The target is a bacterial zinc ribbon domain-containing protein: MSTNTATCESCSMPIETGRYCEYCTDEYGALQDFDTRFAAMVSWQQRSNPGQSRAEAEAQTREFMSGMPAWRDHPALR

We start from this nanobody, numbered sequentially along its chain: QVQLVESGGGVVQPGRSLRLSCAASGFTGIIAYMGWYRQAPGKQRELVASIRIYPDSINYADSVKGRFTISRDNSKNTMYLQMNSLKPEDTAVYYCATASSGGYDGELYWGQGTQVTVSS

A model of the two together, with the target as the first chain:
Amino acid sequence: MSTNTATCESCSMPIETGRYCEYCTDEYGALQDFDTRFAAMVSWQQRSNPGQSRAEAEAQTREFMSGMPAWRDHPALR
Amino acid sequence: QVQLVESGGGVVQPGRSLRLSCAASGFTGIIAYMGWYRQAPGKQRELVASIRIYPDSINYADSVKGRFTISRDNSKNTMYLQMNSLKPEDTAVYYCATASSGGYDGELYWGQGTQVTVSS
Repeated sequence: MSTNTATCESCSMPIETGRYCEYCTDEYGALQDFDTRFAAMVSWQQRSNPGQSRAEAEAQTREFMSGMPAWRDHPALR
Repeated sequence: QVQLVESGGGVVQPGRSLRLSCAASGFTGIIAYMGWYRQAPGKQRELVASIRIYPDSINYADSVKGRFTISRDNSKNTMYLQMNSLKPEDTAVYYCATASSGGYDGELYWGQGTQVTVSS
């Protein structure tokens, strides 16, 4: 059994407690909706990859979210 | 099968440099987090440096700022740690760790570690 660092079920970053990191939750600690999280992640994808088109960033973000428990069954990814 | 292969450790004198590499292979999906951690004898494992996409940022432990530089070659899924001005207190086993959307299991994946020893 692993006692290693747990990761956010929405974005995979390391966390100490709970299921989601602070970037993926609203001011009440609830998971943000898909459209909000998708838009933010696309924006960060573009900043990390400045030569990437918006369409490419969106495609990679969808691929990422499709593997995450918070989003993989979401209708927008079907 | 997923693999993290660390290299570049060794024994060096204070003031010298080492460059660590961590090559990730076999991961499906997107690797959104990569980090270097270290553990010295009798101490807890600590974060040294990390790169993440969501949000896009690079983090360093205070003890290494200005001396260590983390970088990533996305075309090879390889992360590097350039360690300059090494000190005896940097002596530790250095581990790379990743998080990926592919095969997600709720925890970081860890390499086996590479020993860095700084002594005269």

Every structure and binding effect here is computed rather than measured.

Our first trial is P55L, at a CDR2 proline resting against target Y23 and W44. With P55L in place, the target is predicted to be engaged worse than by the starting design, which remains the reference. Leucine reaches target M13 but gives up W44, apparently a poor trade here.

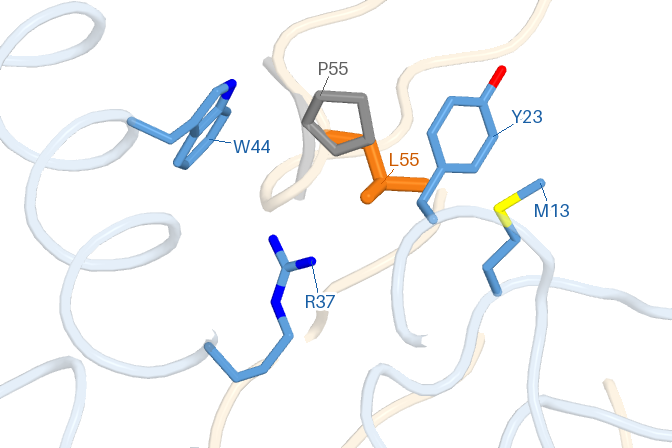
P55L, old side chain gray and new orange, with target M13, Y23, R37 and W44 in blue. Each close-up shows one of several predicted models, with close polar atoms joined by dashes; the discussion ignores those that don't recur across predictions.

Next comes Y33F+Y54F+P55L. Besides that proline, it changes Y33, on target P14, and Y54, which touches target M41, W44 and F64 and hydrogen-bonds to Q45. The set leaves us a weaker predicted binder. Phenylalanine cannot make that hydrogen bond, but P55L could also explain the drop.

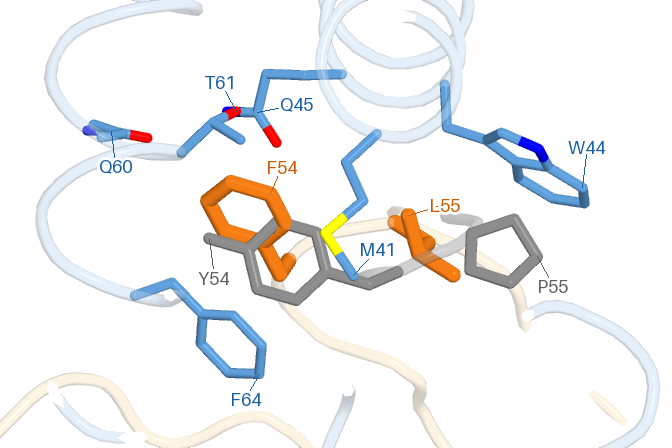
Y54F+P55L near target M41, W44, Q45 and F64, with the old binder laid onto the new pose.

Now take R52H, where arginine lies against target M13. In the prediction, it seems to enhance affinity, and it joins the reference. Histidine touches target C11 and M13 and hydrogen-bonds to both backbones. Its compact polar ring probably fits this loop better than a long, flexible arginine.

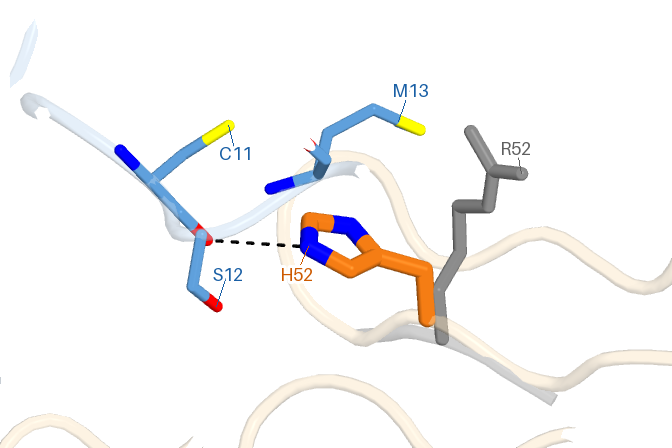
R52H beside target C11, S12 and M13.

In G29N+Y33L+P55W, the glycine grazes target E63, the tyrosine meets P14, and the proline now touches M13, Y23 and W44. Bottom line: much poorer predicted binding. No reliable complex emerges, so contacts cannot tell us why.

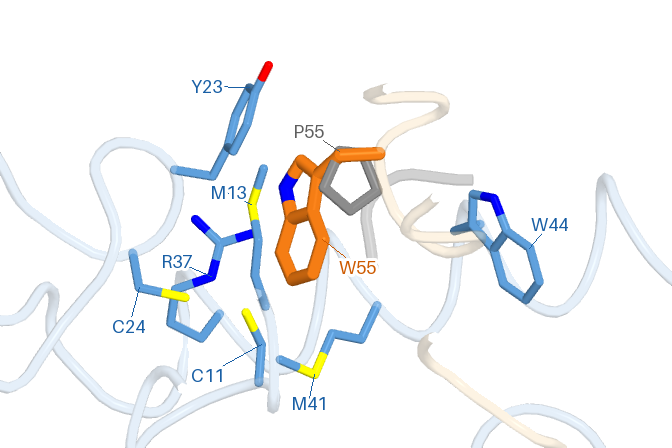
P55W near target M13, Y23 and W44.

P55L+E107N changes that same proline and a CDR3 glutamate hydrogen-bonded to target N4. With both in place, the modelled target is engaged better than by the reference, so we keep them. Leucine covers target C11, M13 and Y23, and its backbone bonds to W44; the asparagine only brushes target T7. Why the difference from our first trial? Perhaps binder H52 accommodates leucine better, though E107N may also contribute.

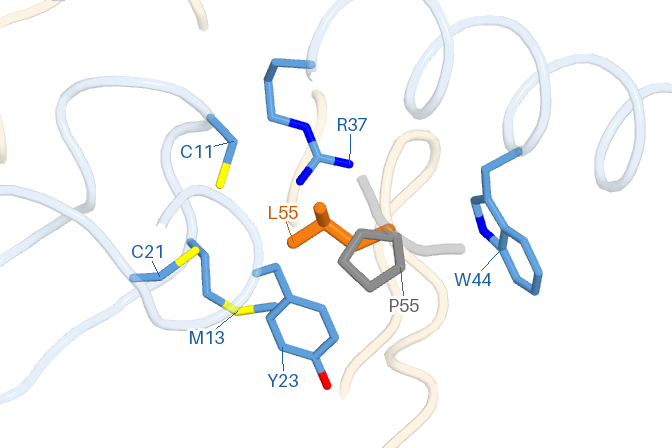
P55L among target C11, M13, Y23 and W44.

L55R+Y104F+L108F replaces that leucine, a tyrosine hydrogen-bonded to target T7 and C8, and a leucine on target T7 and P14. This leaves the binder much weaker in the prediction. Binder R55 and F108 retain most contacts, while F104 nearly leaves the interface. The missing hydroxyl is one suspect, and a charge against a largely nonpolar patch is another.

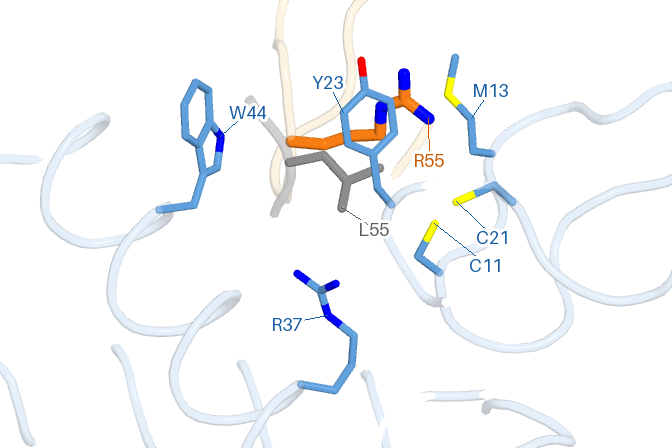
L55R among target M13, Y23, R37 and W44.

Consider Y33F+Y54F+A99G. Binder Y33 sits on target M13 and P14, binder Y54 on target M41, Q45, T61 and F64, and the alanine skims target T7 and S12. The trio seems to enhance predicted affinity and becomes the reference. Both rings keep their partners, binder F54 adds target Q60, and binder S57 and L108 gain hydrogen bonds to target Y23 and T5, respectively. Binder Y54 had already lost its bond to target Q45, so its hydroxyl may have become dispensable, but we cannot credit any one substitution.

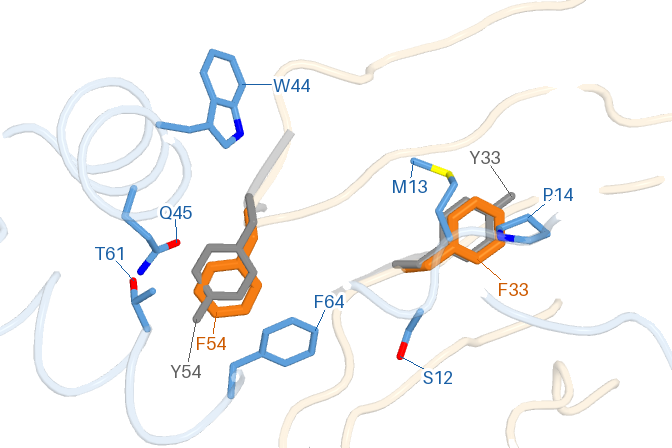
Y33F+Y54F with target M13, P14, Q45, T61 and F64.

L55P+G106L+N107E replaces the leucine on target C11, M13 and Y23, a glycine whose backbone bonds to target T7, and an asparagine now against target N4. Bottom line: far poorer computed binding. Binder L106 preserves the bonds to T7, but proline keeps only target Y23, and binder H52 loses its bond to target C11. That points tentatively to CDR2.

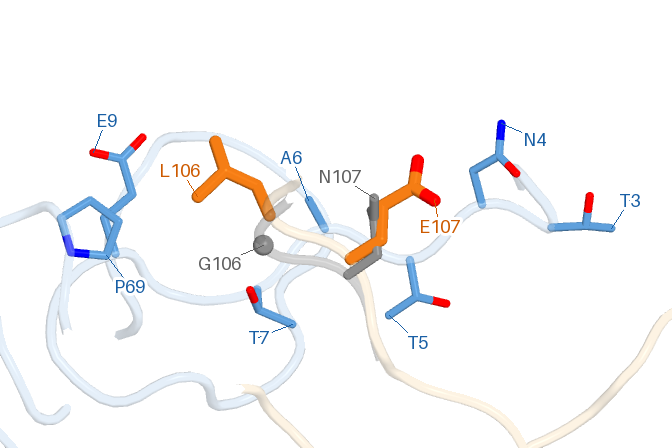
G106L+N107E near target N4, T7, E9 and P69.

What about H52R alone? The histidine touches target M13 and hydrogen-bonds to C11 and, through its own backbone, W44. With arginine back, the target is predicted to be engaged far worse than by the reference. Only the M13 contact survives, and binder L55 and S57 lose hydrogen bonds too, suggesting that histidine helps seat the whole loop.

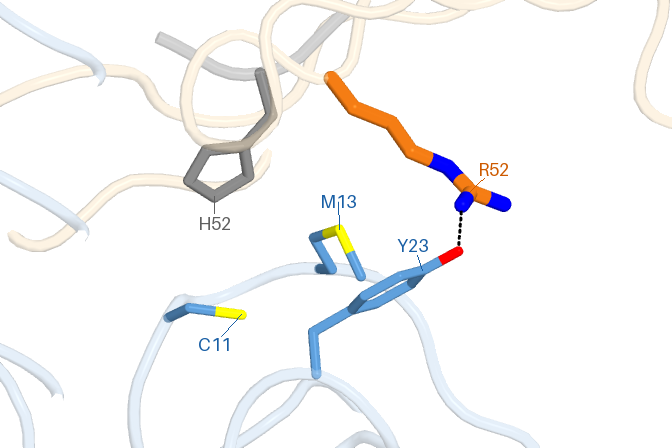
H52R beside target C11, M13 and Y23.

S101W changes a serine tucked against target F64, G67 and M68. It leaves us a much weaker predicted binder. Tryptophan finds no lasting contact, presumably because it is too large for the space.

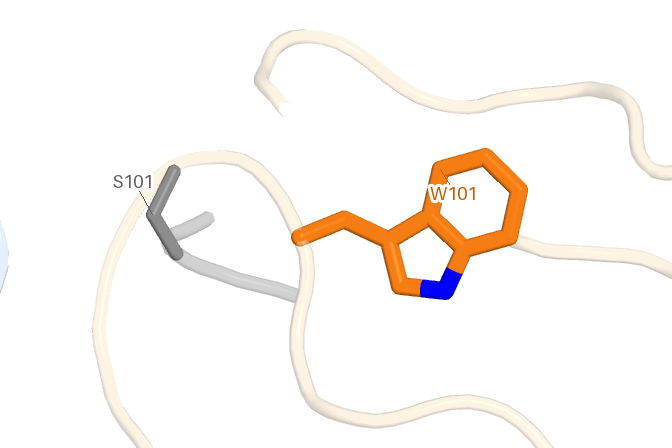
S101W, with the old binder laid onto the new pose and no target residue close enough to draw.

N107S shortens the side chain touching target N4. It seems to leave predicted affinity about intact, and the reference stands. Serine merely skims target T5 and T7, so the N4 contact is probably worth little.

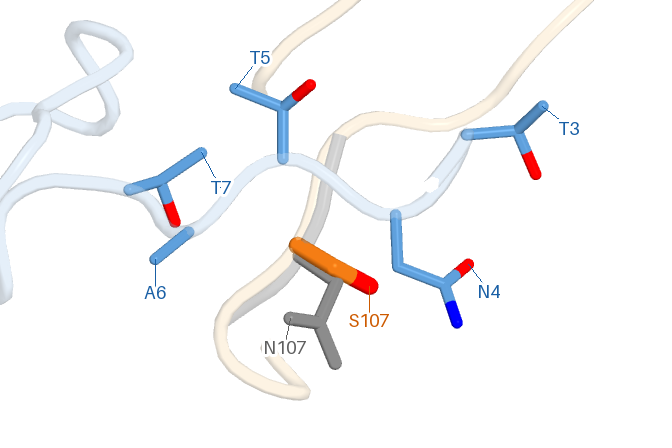
N107S alongside target N4, T5 and T7.

I53H+L55M changes an isoleucine at the fringe of target W44, Q45 and Q60, and the leucine on C11, M13 and Y23. Bottom line: poorer predicted binding. Histidine hydrogen-bonds to target Q45 and Q60, but methionine trades target Y23 for R37, and binder I30 leaves target E63 and F64. The new bonds apparently do not repay the lost packing.

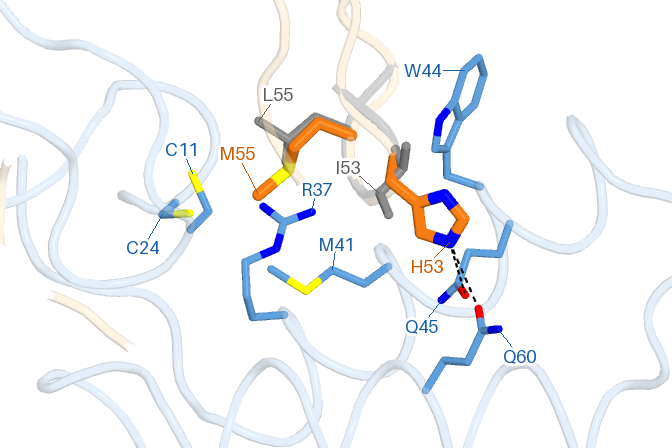
I53H+L55M near target C11, R37, Q45 and Q60.

In N59F+L108Q, the asparagine hardly reaches target Y23, while the leucine lies on target T5, T7 and P14 and pairs backbones with T5. With these substitutions, modelled engagement is worse than for the reference. Phenylalanine finds no stable partner. Glutamine hydrogen-bonds to T5 but loses the backbone pairing and T7, so this spot may prefer a nonpolar side chain.

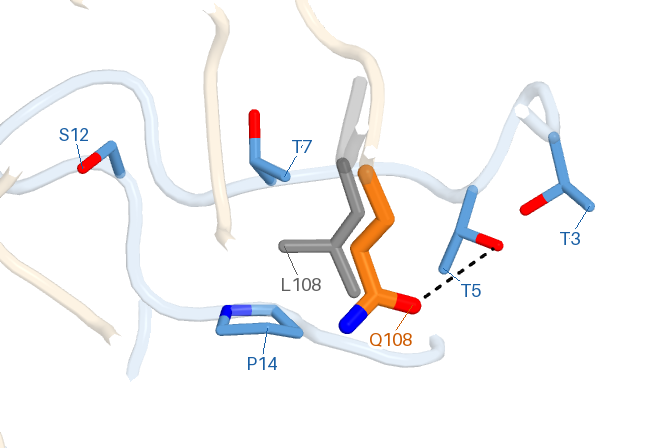
L108Q beside target T5, T7 and P14.

D56Y+G106A+L108I alters that same leucine, an aspartate on target W44, and the glycine bonded to target T7. The binder comes out far weaker in the prediction. Tyrosine and isoleucine preserve the side-chain contacts, but the backbone bonds to target T5 and T7 disappear, which is the likely cost.

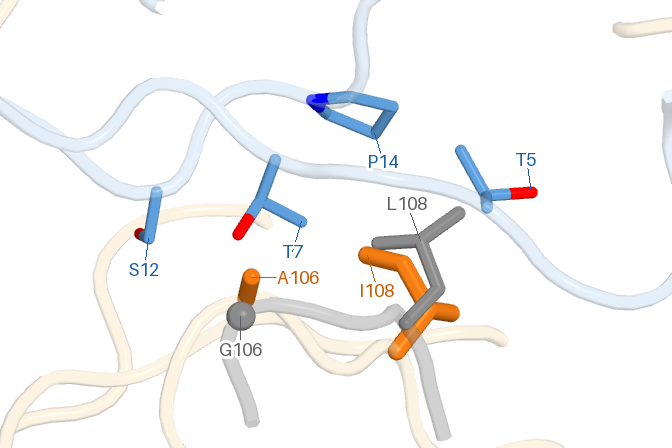
G106A+L108I near target T5, T7 and P14.

S101G+G106F+L108A revisits the serine on target F64, G67 and M68, and the two residues bonded to target T7 and T5. It seems to diminish computed affinity sharply. The binder shifts, both original backbone pairings go, and alanine holds no steady contact. New bonds from binder G103 to target T7 apparently cannot compensate.

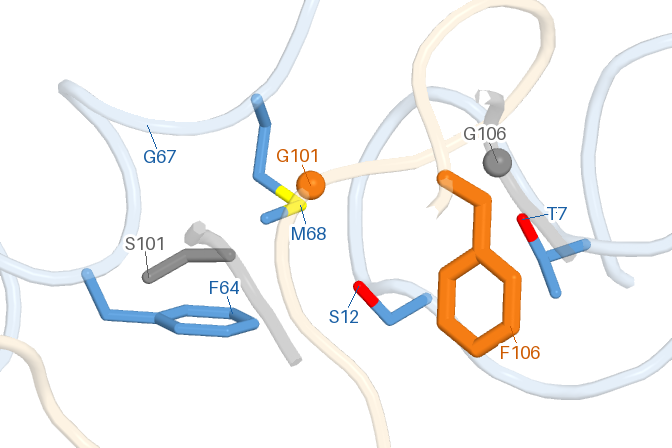
S101G+G106F with target T7, S12, F64 and M68.

F54G+G99Y removes the ring lying on target M41, Q45, Q60, T61 and F64, and enlarges a glycine grazing target S12. Bottom line: much poorer predicted binding. There is no trustworthy pose to inspect, so lost packing and crowding are only guesses.

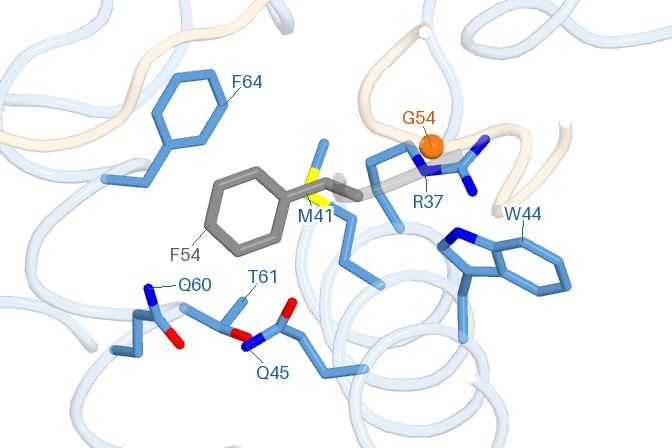
F54G near target M41, Q45, T61 and F64, with the variant laid onto the earlier design's pose.

F33N+S57Y+S100T changes the ring on target M13 and P14, and serines hydrogen-bonded to target Y23 and S12. With these in place, predicted engagement falls far below the reference. Asparagine loses P14, and both hydrogen bonds vanish; any of these losses could matter.

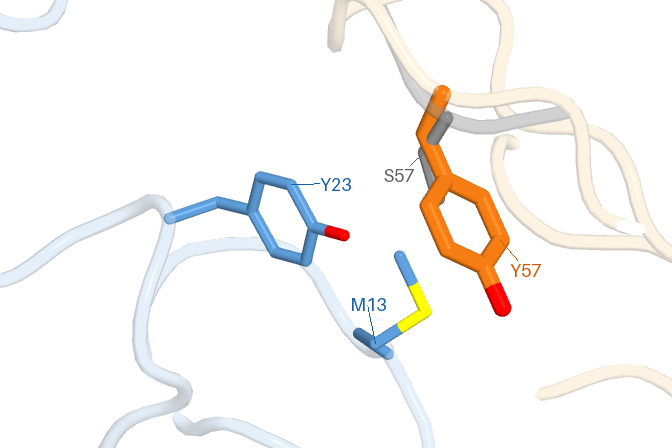
S57Y beside target M13 and Y23.

L55G strips away the side chain covering target C11, M13 and Y23. It leaves a far weaker binder in the model. Glycine just brushes target W44, supporting the idea that leucine's packing matters in this setting.

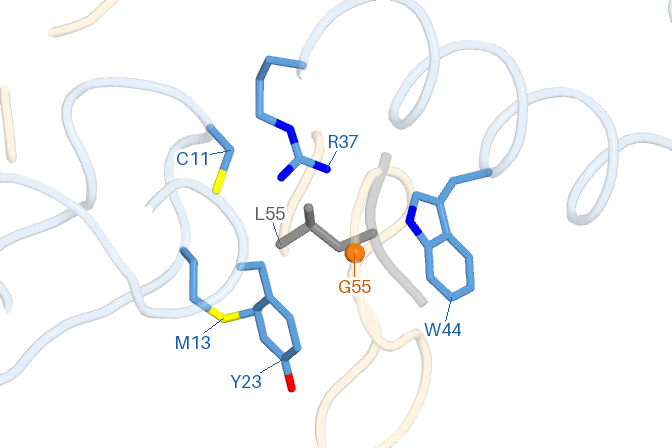
L55G among target C11, M13, Y23 and W44.

F33L swaps the ring on target M13 and P14 for a branched side chain. It seems to diminish predicted affinity greatly. Leucine keeps both partners, so local contacts do not explain the drop. However, binder S101 loses target F64, G67 and M68, hinting that the ring helps position CDR3.

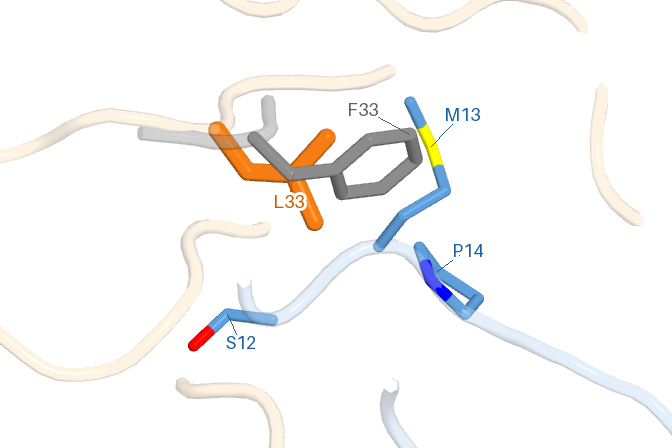
F33L beside target S12, M13 and P14.

Our best design, then, carries Y33F+R52H+Y54F+P55L+A99G+E107N. Its interface is confidently modelled, and it is predicted to bind far better than the start: QVQLVESGGGVVQPGRSLRLSCAASGFTGIIAFMGWYRQAPGKQRELVASIHIFLDSINYADSVKGRFTISRDNSKNTMYLQMNSLKPEDTAVYYCATGSSGGYDGNLYWGQGTQVTVSS

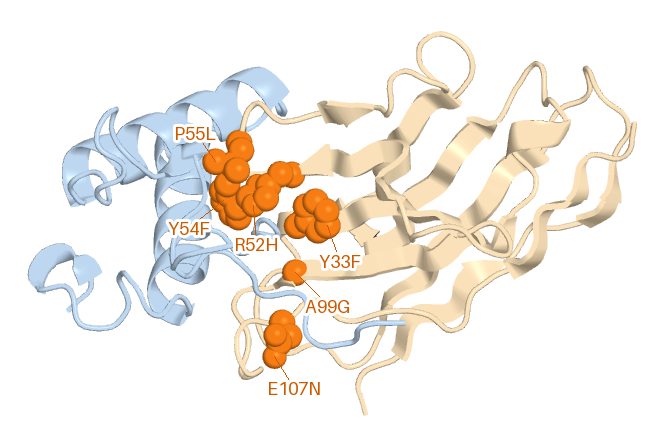
The final complex, target pale blue and binder pale orange, with side chains that differ from the start as orange spheres.

So what does this target want? In CDR2, the predictions favor histidine at 52, bonding to the backbone of target C11, and, alongside it, leucine at 55 to cover target C11, M13 and Y23. They favor aromatic rings at binder 33, over target M13 and P14, and at binder 54, against the target helices bearing M41 and F64.

In CDR3, they favor a small residue at 101, plus glycine at 106 and leucine at 108 pairing backbones with target T7 and T5, although those last two were only changed in combinations. Binder 107 accepts asparagine or serine. The predictions argue against arginine at binder 52, bulk at 101, trimming the side chains at 33 or 55, and gaining polar contacts at the expense of existing packing and backbone bonds.